# Editing an antibody Fv against Drosophila SPT4

The target is transcription elongation factor SPT4 from Drosophila melanogaster: MAFDAIPKDLRGLRACLVCSLVKSFDQFETDGCENCEEFLRMKNNKDNVYDHTSNNFDGIIALTTPTDSWVAKWQRLSRFTRGIYAISVSGTLPQSTLRDMKNRGIVYKSRDRSQR

The starting binder is an antibody Fv: VH: EVQLVESGGGLVQPGGSLRLSCAASGFILNFVIINWVRQAPGKGLEWVGEIQIIGDLSTTHYAESVKGRFTISRDDSKNSLYLQMNSLKTEDTAVYYCARESTKASSPGDRNYYEAPWGQGTTVTVSS VL: DIVMTQTPLSLSVTPGQPASISCKSSQSLEDIDGDTALNWVLQKPGQSPQRLIYEASNRDSGVPDRFSGSGSGTDFTLKISRVEAEDVGVYYCMQTLTALTFGQGTKLEIK

In silico complex, binder last:
């Protein structure tokens, strides 16, 4: 499997708060979030990686073909890059990020599925 | 209960080979880090290698003292790992443990990801 | 590559007295989340190793409260407030920031 978004090390994993993509902190800092970089701007920006990802996530699914999986449709991943995705991500985006996303017409829906 | 059990230890001549097994129960060997650690008689703990498992993919890393001689592999059908030891030396005489490294994330359905069990160990003696 | 150095390597303690074990790492063990990747492991005579303390200061389930871990960065300490006969064994510090490395071990004996 030759996905560039596959985690390279299970130590230090984080999940994107918007799209739930799971990678290491270093991978987010190096490559950004392949799905969200336009507005999350993590590449070369440790603070944005910290603010826009969470280490509190549960459940892992592999997305090899984003457009043909019922799991991808259920998780709202149909247009996303191939990779490993969390089922549930807990964490809070900064208010400034939420405001910027709203101004861009991006609807944020929390991916926290803890059912508590 | 999460558990690891090593087996396959024994007496072997220098230059010989031996395969150790590490069987997991109470969790599935996926999205985990498993370490092999050894302890020579009267000595401290020494890391031998690791395997990181991500679905169908796995990566391995080895201590310099065993690189090229030892290989970690997986057998998903038996929920087990193997440590293949080749070109054994008397210095490889030790009790060998497998141990799960706790993580902050888990496979679906694994609610015990914070646990870090060690097996009971299996003894390898390399001697003429 | 992270070198772990323990002191002392041997410790003989009268029952009821305190014990302290030091562990120093060659580089900071703070991970990107601000957690400390330092564990303490105890190997009692004739037994396999078992984790005692994780993330520098958190006791595992069933570990008596006379055990406490402290420290950050590169300097860590395990303390036993009142040593009991069941505490004999070899104590290892272990880093989990990268591929595991261990201190040399501290053998605790009852005097």
């Amino acid at each position: 499997m030759a996905f560039d978004a596959i985690p390279k090390d299970l130590r230090g994993l984080r999940a994107c708060l918007v799209c739930s993509l799971v990678k290491s902190f270093d991978q987010f800092e190096t490559d950004g979030c392949e799905n969200c970089e336009e507005f999350l701007r993590m590449k070369n920006n440790k603070d944005n990686v910290y603010d826009h990802t969470s280490n509190n996530f549960d459940g892992i699914i592999a997305l090899t073909t984003p457009t043909d999986s019922w799991v991808a449709k259920w998780q709202r991943l149909s247009r996303f890059t191939r990779g490993i995705y969390a089922i549930s991500v807990s964490g809070t985006l900064p208010q400034s990020t939420l405001r910027d996303m709203k101004n861009r017409g991006i609807v944020y829906k929390s991916r926290d599925r803890s059912q508590r | 209960e999460v558990q690891l059990v090593e087996s396959g230890g024994g007496l072997v001549q220098p230059g010989g080979s031996l395969r150790l097994s590490c069987a997991a129960s109470g969790f599935i060997l996926n999205f985990v880090i498993i370490n092999w650690v050894r302890q020579a008689p009267g000595k401290g703990l020494e890391w031998v290698g690791e395997i990181q498992i991500i679905g169908d993919l796995s990566t391995t890393h080895y201590a310099e003292s065993v690189k090229g001689r030892f290989t970690i592999s997986r057998d998903d059908s038996k929920n087990s790992l193997y440590l293949q030891m080749n070109s054994l030396k008397t210095e490889d005489t030790a009790v060998y443990y497998c141990a799960r490294e706790s993580t902050k994330a888990s496979s679906p359905g694994d609610r015990n990801y914070y646990e870090a069990p060690w097996g009971q160990g299996t003894t390898v003696t390399v001697s003429s | 590559d992270i070198v772990m150095t323990q002191t002392p390597l041997s410790l003989s303690v009268t029952p009821g007295q305190p014990a302290s074990i030091s562990c120093k790492s060659s580089q900071s063990l703070e991970d990107i989340d601000g957690d400390t990747a330092l564990n303490w492991v105890l190997q009692k005579p004739g037994q396999s190793p078992q984790r005692l303390i994780y993330e520098a200061s958190n006791r595992d389930s069933g570990v008596p409260d006379r055990f406490s871990g402290s420290g950050s960065g590169t300097d860590f300490t395990l303390k036993i407030s009142r040593v009991e006969a069941e505490d004999v064994g070899v104590y290892y510090c272990m880093q989990t920031l990268t591929a595991l490395t261990f201190g040399q071990g501290t053998k605790l004996e009852i005097k």

The site consists largely of loops and mixes charged with hydrophobic residues. Target Arg11 forms salt bridges with heavy-chain Glu50 and Glu101, and target Arg14 pairs with light-chain Asp33. Target Pro7, Leu10 and Ile60 meet hydrophobic heavy-chain residues, while target Phe25 meets the light chain. Numbering is sequential along each chain.

None of these binders has been made or tested, so all structures and binding effects are predictions. Each design edits the parent sequence, the best found so far.

## 1. Heavy-chain A105V + light-chain I32P + T98D

Heavy-chain Ala105 has no stable contact. Light-chain Ile32 rests on target Phe25 and hydrogen-bonds through its backbone to target Tyr50, while light-chain Thr98 grazes target Arg11.

Put simply, the edited binder is predicted to stick just as before, so the edits are dropped. Val105 packs against target Leu13, Phe57 and Ile60, and the light-chain replacements keep their predecessors' contacts. The extra packing brings no net gain in this combination.

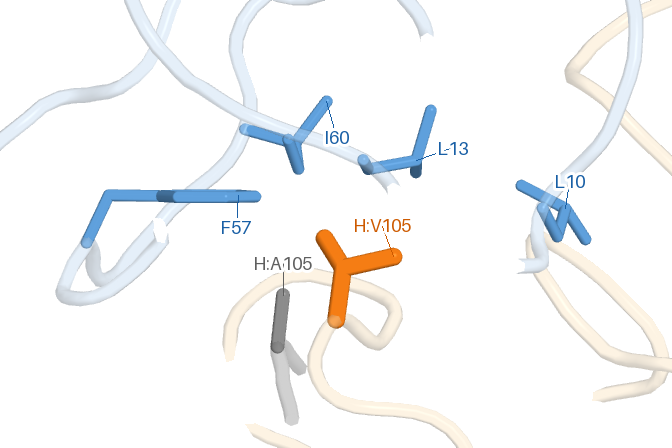
Heavy-chain A105V is shown with the old side chain gray, the new one orange, and target Leu10, Leu13, Phe57 and Ile60 blue. The close-ups each come from a single predicted structure, whose polar contacts are dashed; some don't hold up in repeat predictions, and the text doesn't count them.

## 2. Light-chain T96Q

Thr96, in CDR-L3, brushes target Arg11. The variant does essentially nothing to predicted binding and is not retained. Gln96 gains a hydrogen bond to that arginine, but through its backbone, which requires no glutamine side chain.

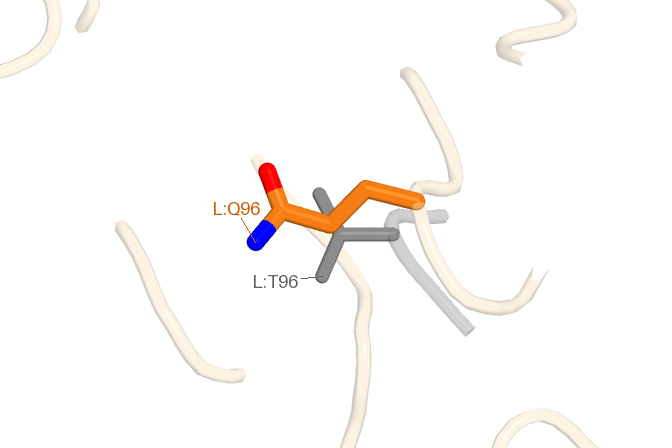
Light-chain T96Q has no target residue near enough to draw.

## 3. Light-chain I32L

Ile32, in CDR-L1, contacts target Phe25 and Tyr50. With I32L in place, the binder is predicted to match the parent sequence, which stays. Leucine preserves both contacts, as proline does, suggesting that this aromatic patch accepts several nonpolar shapes.

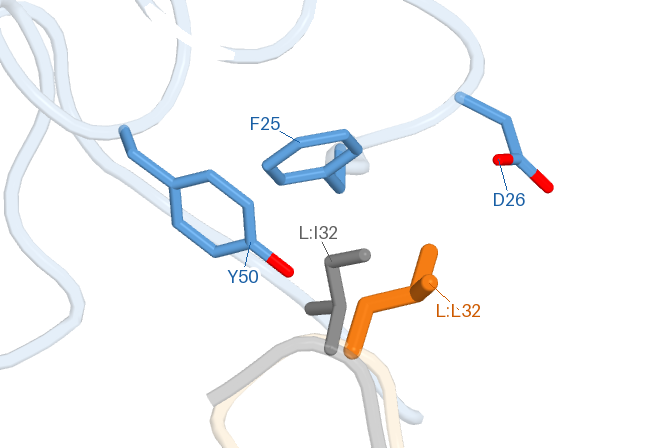
Light-chain I32L appears beside target Phe25, Asp26 and Tyr50.

## 4. Heavy-chain I33R + P108Q + light-chain L97Y

Heavy-chain Ile33 lies against target Leu10 and Arg11. Heavy-chain Pro108 skims target Ile60, and light-chain Leu97 skims target Arg11.

This set stands level with the parent sequence in predicted binding and is discarded. Arg33 forms a salt bridge with target Asp9 but sits near the positive target Arg11, so attraction and repulsion may cancel. The other two positions remain peripheral.

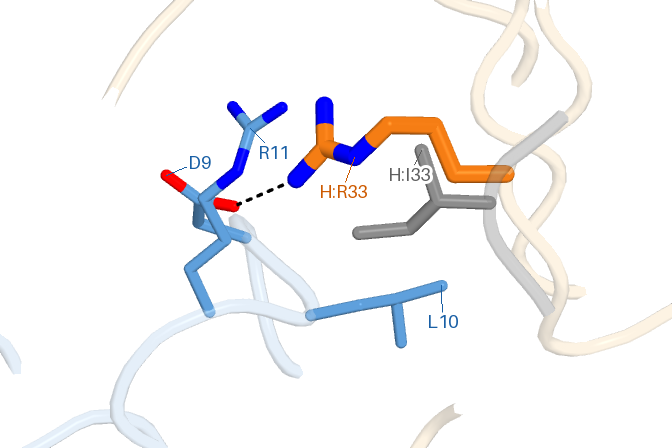
Heavy-chain I33R is shown with target Asp9, Leu10 and Arg11.

## 5. Heavy-chain S106R + light-chain T36V + N58K

Ser106, in CDR-H3, just reaches target Ile60. Light-chain Thr36 and Asn58 make no lasting contact.

These edits are predicted to make the binder stick more tightly, and all three enter the parent sequence. Arg106 forms a salt bridge with target Asp58 and a backbone-to-backbone hydrogen bond with target Ile60. Charge pairing is a plausible contributor, but the light-chain edits, though still out of contact, cannot be excluded.

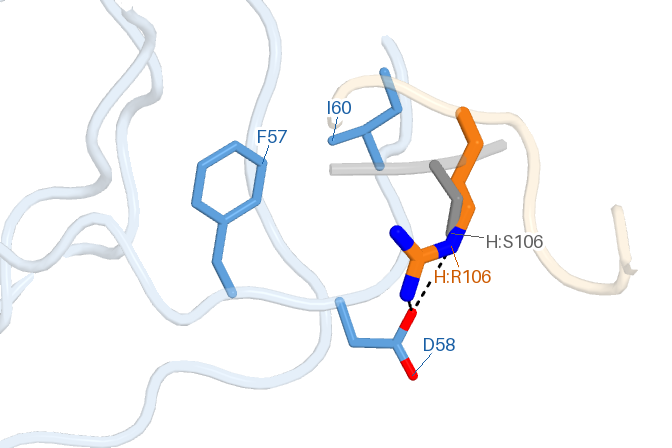
Heavy-chain S106R appears with target Phe57, Asp58 and Ile60.

## 6. Heavy-chain P108I

Pro108 now rests against target Ile60 and Ile87. The variant has essentially no effect on computed binding, so proline stays. Ile108 packs against target Ile61 and Ile87, apparently trading one hydrophobic contact for a similar one.

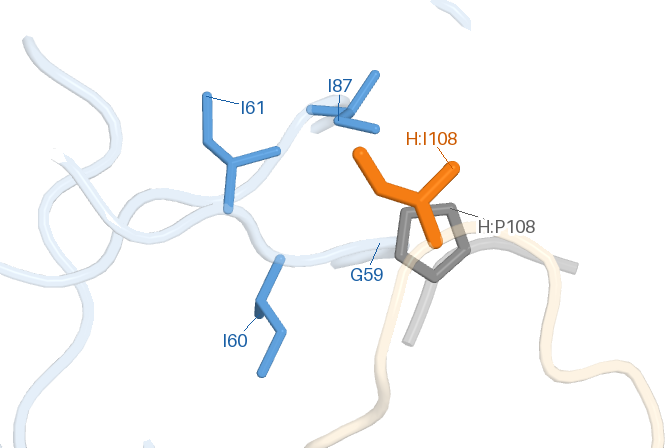
Heavy-chain P108I is shown near target Ile60, Ile61 and Ile87.

## 7. Heavy-chain D56E + S107P + light-chain L97Y + A99T

Heavy-chain Asp56 and Ser107 lack stable contacts, while light-chain Leu97 and Ala99 graze target Arg11.

With these edits in place, the binder slightly outperforms the parent sequence in the predictions and replaces it. Pro107 brushes target Ile60, and the unedited light-chain Thr98 gains a backbone hydrogen bond to target Arg11. Small changes in loop shape may be responsible, but no edit is isolated.

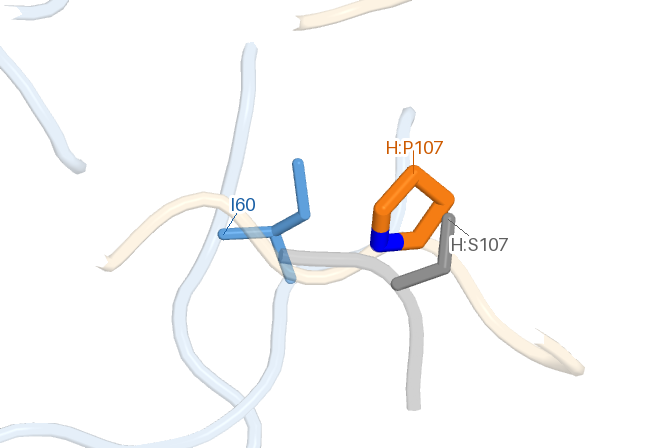
Heavy-chain S107P appears beside target Ile60.

## 8. Heavy-chain R106S + P107S + light-chain A37G

Heavy-chain Arg106 engages target Asp58, Gly59 and Ile60, and its neighbour Pro107 skims the last of these. Light-chain Ala37 has no steady partner.

The set's predicted standing equals that of the parent sequence, which is kept. Both serines touch the target only lightly, and the salt bridge disappears. That bridge therefore seems less important than design 5 suggests.

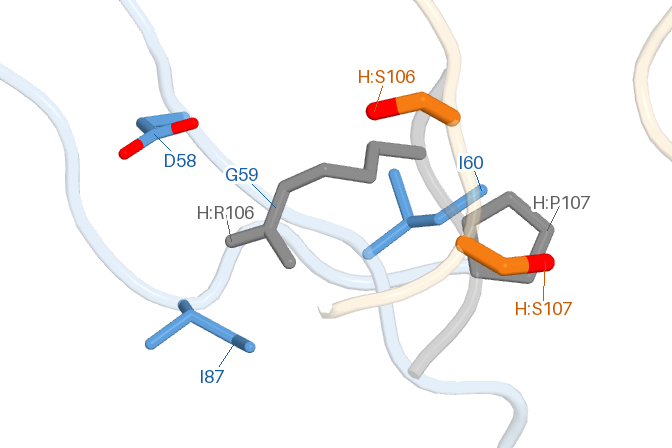
Heavy-chain R106S + P107S is shown with target Asp58, Gly59, Ile60 and Ile87.

## 9. Heavy-chain E56D + R106S + light-chain I32F + Y97R

Heavy-chain Glu56 has no stable contact, whereas Arg106 pairs with target Asp58. Light-chain Ile32 packs against target Phe25 and Tyr50, and light-chain Tyr97 grazes target Arg11.

Put simply, this binder is expected to stick less tightly, and it is set aside. Ser106 keeps the backbone bond but loses the salt bridge, which heavy-chain Arg111 takes up. Phe32 loses target Tyr50, and Arg97 brings positive charge near target Arg11. Poorer fit or repulsion could each contribute.

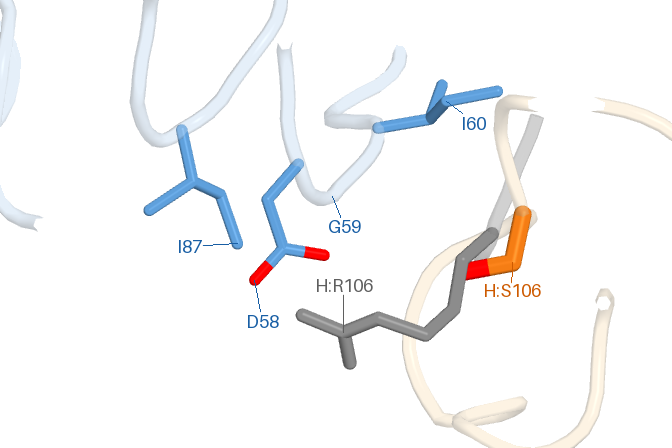
Heavy-chain R106S appears with target Asp58, Gly59, Ile60 and Ile87.

## 10. Heavy-chain A105L + R106L + light-chain D33H + T96Q

Heavy-chain Arg106 pairs with target Asp58, and light-chain Asp33 bonds to target Arg14 and Asn55. Heavy-chain Ala105 and light-chain Thr96 make only glancing contacts.

What this variant does to predicted binding is reduce it greatly, so the parent sequence stays. Leu105 packs against target Leu13, Phe57 and Ile60, and His33 hydrogen-bonds to target Gly12 and Arg14. However, both salt bridges vanish, as does the bond between light-chain Asp35 and target Asn55. The new contacts apparently cannot replace this polar network.

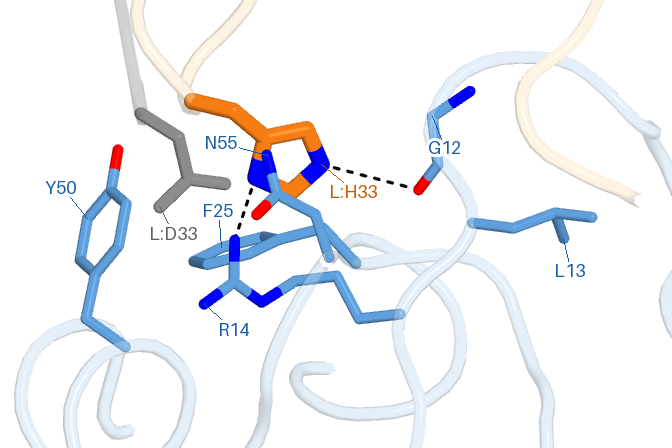
Light-chain D33H is shown among target Gly12, Arg14, Phe25, Tyr50 and Asn55.

## 11. Heavy-chain I33V + K104V + R106Q + light-chain T96W

In the heavy chain, Ile33 contacts target Leu10 and Arg11, Lys104 contacts target Asn55 and Phe57, and Arg106 pairs with target Asp58. Light-chain Thr96 brushes target Arg11.

With these edits in place, the binder is predicted to fall far below the parent sequence and is rejected. It cannot be placed reliably on the target, so no contacts are available to explain the loss.

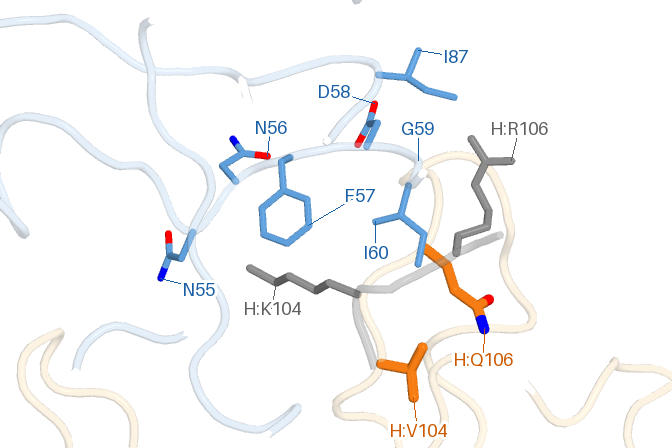
Heavy-chain K104V + R106Q appears with target Asn55, Phe57, Asp58 and Ile60.

## 12. Heavy-chain R106S + P107S + light-chain Y97L + T99A

All four edits restore starting residues. Of the outgoing ones, only heavy-chain Arg106 makes firm contacts, with target Asp58, Gly59 and Ile60.

This set ties with the parent sequence in predicted binding and is not adopted. The restored residues all touch lightly, and the salt bridge again seems dispensable when Pro107 reverts too. The remaining light-chain T36V + N58K may thus matter in ways the contacts do not reveal.

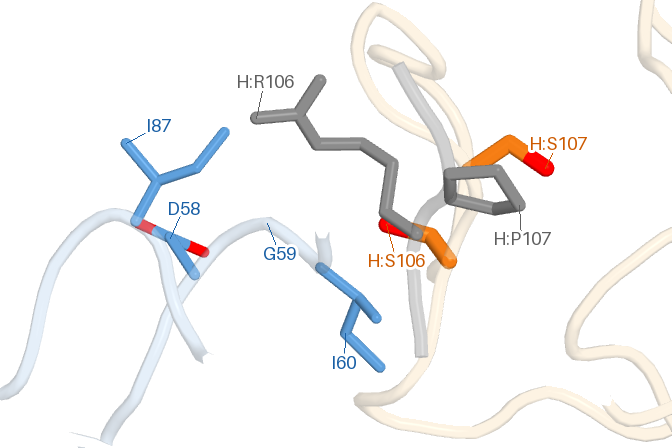
Heavy-chain R106S + P107S is drawn beside target Asp58, Gly59, Ile60 and Ile87.

## 13. Heavy-chain E50W + I54Q + T103Y

In CDR-H2, Glu50 pairs with target Arg11, and Ile54 lies along target Pro7, Lys8 and Leu10. Heavy-chain Thr103 grazes that leucine.

The edits are predicted to make the binder stick less tightly and are dropped. Trp50 and Tyr103 find no stable contact, Gln54 packs against target Ile6 and Leu10, and heavy-chain Gln52 releases target Asp9. Losing an acidic partner for target Arg11 is a likely contributor.

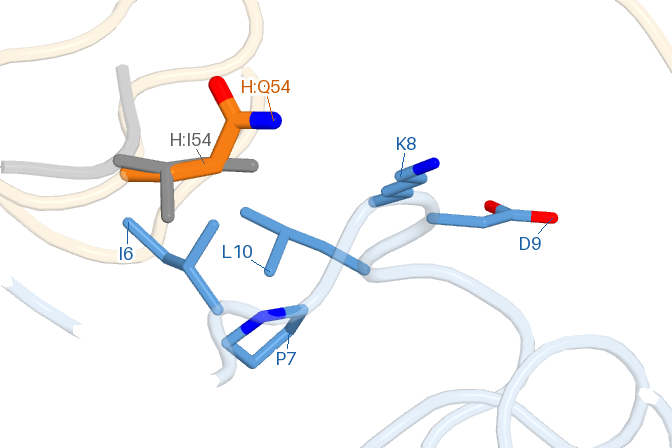
Heavy-chain I54Q is shown against target Ile6 through Leu10.

## 14. Heavy-chain R106K + E115K + light-chain A37G + T99P

Heavy-chain Arg106 pairs with target Asp58, and light-chain Thr99 skims target Arg11. The other two residues lack steady contacts.

The variant does essentially nothing to modelled binding, and the parent sequence remains. Lys106 preserves the salt bridge and bonds backbone to backbone with target Gly59, suggesting that either positive residue fits.

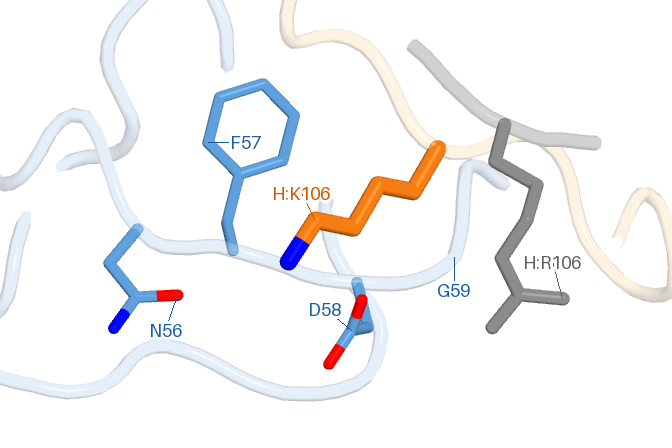
Heavy-chain R106K appears with target Asn56 through Gly59, with the old binder overlaid on the new pose.

## 15. Heavy-chain Y114R + E115K + light-chain A37G + T99P

Among these residues, only light-chain Thr99 reaches the target, glancing off its Arg11. With the edits in place, the binder is predicted to match the parent sequence, which stays. The replacements are equally peripheral, which probably explains the tolerance.

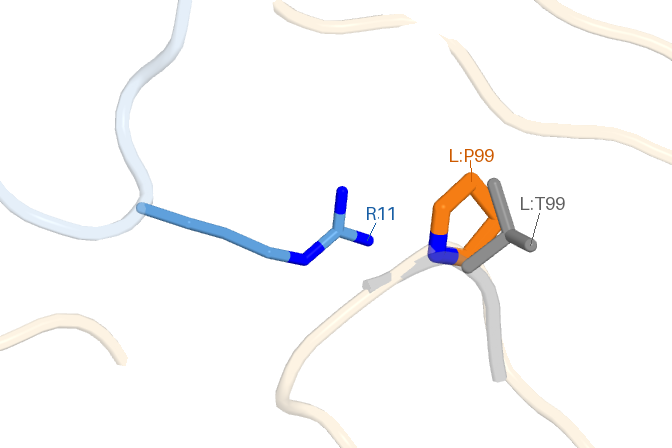
Light-chain T99P is shown beside target Arg11.

## 16. Heavy-chain R111D

Arg111, in CDR-H3, has no lasting target contact in the parent sequence.

Set against that sequence, R111D comes out ahead in predicted binding and is carried forward. Asp111 also lacks a stable contact, although heavy-chain Thr103 now packs against target Leu10 and light-chain Thr98 loses its bond to target Arg11. Direct contacts do not explain the gain. The charge reversal may reshape the loop or better suit a site bearing two arginines.

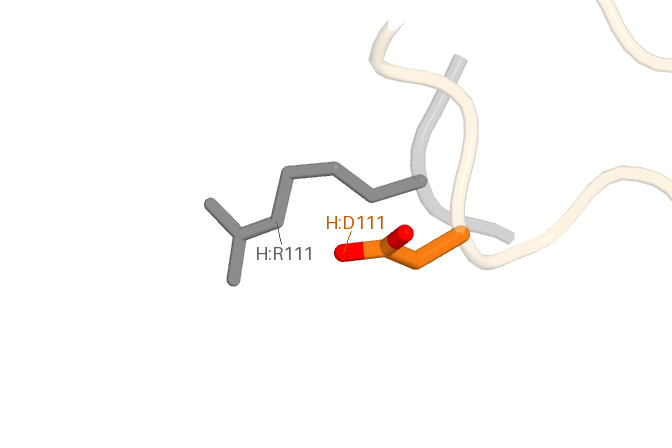
Heavy-chain R111D has no target residue close enough to show.

## 17. Light-chain D33E + D35T + T99A

Light-chain Asp33 pairs with target Arg14, and both edited aspartates hydrogen-bond to target Asn55. Light-chain Thr99 brushes target Arg11.

Put simply, the edits are predicted to loosen binding, so none is kept. Glu33 retains its partners, but Thr35 and heavy-chain Lys104 both lose their hold on target Asn55. Thinner hydrogen bonding around that asparagine is a plausible cause.

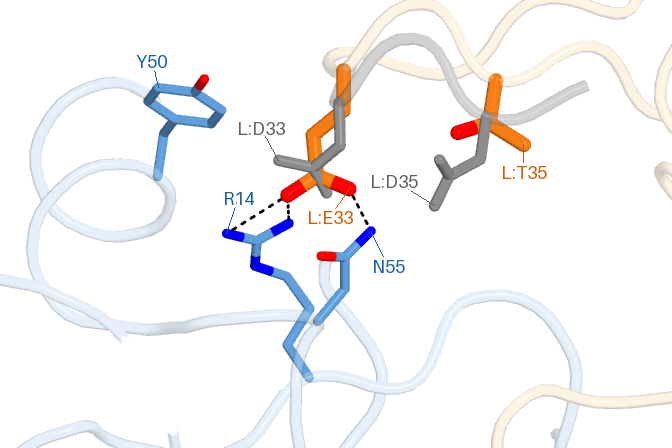
Light-chain D33E + D35T appears with target Arg14, Tyr50 and Asn55.

## 18. Heavy-chain V32I + E50D + light-chain I32V + T96S

Heavy-chain Glu50 and the backbone of light-chain Thr96 both hold target Arg11. Heavy-chain Val32 grazes target Leu10, and light-chain Ile32 rests on target Phe25 and Tyr50.

This variant sharply reduces predicted binding and is discarded. Asp50 keeps the salt bridge and light-chain Val32 keeps both aromatic partners, while Ser96 loses the backbone bond. Shorter side chains may fit less snugly, but the contacts hardly account for so large a drop.

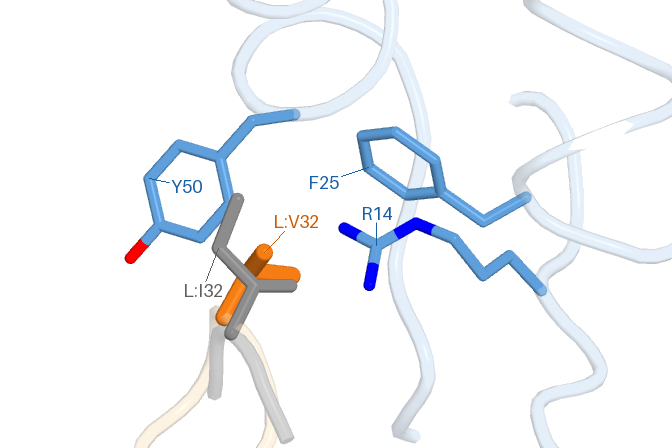
Light-chain I32V is shown with target Arg14, Phe25 and Tyr50.

## 19. Heavy-chain E101S

Glu101, in CDR-H3, forms a salt bridge with target Arg11. With E101S in place, the binder is predicted to underperform the parent sequence, so glutamate stays. Ser101 makes no stable contact, and packing by heavy-chain Ile54 and Thr103 recedes. This lone edit suggests that the bridge helps seat the whole target loop.

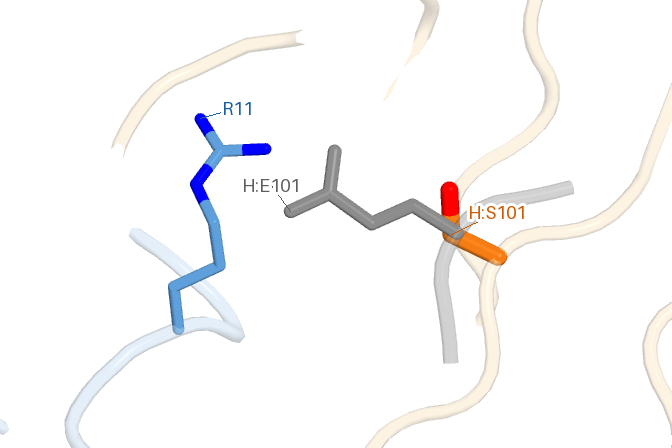
Heavy-chain E101S appears beside target Arg11.

## What SPT4 wants from a binder

The best overall is design 16: VH: EVQLVESGGGLVQPGGSLRLSCAASGFILNFVIINWVRQAPGKGLEWVGEIQIIGELSTTHYAESVKGRFTISRDDSKNSLYLQMNSLKTEDTAVYYCARESTKARPPGDDNYYEAPWGQGTTVTVSS VL: DIVMTQTPLSLSVTPGQPASISCKSSQSLEDIDGDVALNWVLQKPGQSPQRLIYEASKRDSGVPDRFSGSGSGTDFTLKISRVEAEDVGVYYCMQTYTTLTFGQGTKLEIK

It carries heavy-chain D56E + S106R + S107P + R111D and light-chain T36V + N58K + L97Y + A99T. Its predicted binding is far better than that of the start, with moderate confidence in the modelled interface.

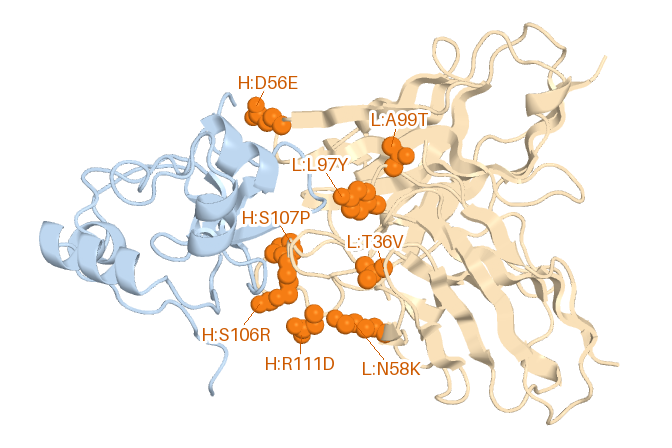
The final complex shows the target in pale blue, the binder in pale orange, and side chains changed from the start as orange spheres.

The predictions favor acidic partners for the target's arginines: heavy-chain Glu50 and Glu101 for Arg11, and light-chain Asp33 for Arg14. Of these, only Glu101 is tested alone. They also favor keeping hydrogen bonds to target Asn55 from light-chain Asp33 and Asp35.

Hydrophobic residues complete the modelled interface. Heavy-chain Ile33 and Ile54 cover target Leu10, heavy-chain Phe31 meets target Ile60 and Ile84, and a medium-sized aliphatic residue at light-chain 32 suits target Phe25 and Tyr50. At heavy-chain 106, arginine or lysine can pair with target Asp58, though serine is tolerated alongside Ser107. At heavy-chain 111, aspartate is favored over arginine despite making no steady contact.

The predictions argue against combinations that remove or shorten the acidic anchors, weaken the bonding around target Asn55, or trade salt bridges for hydrophobic bulk.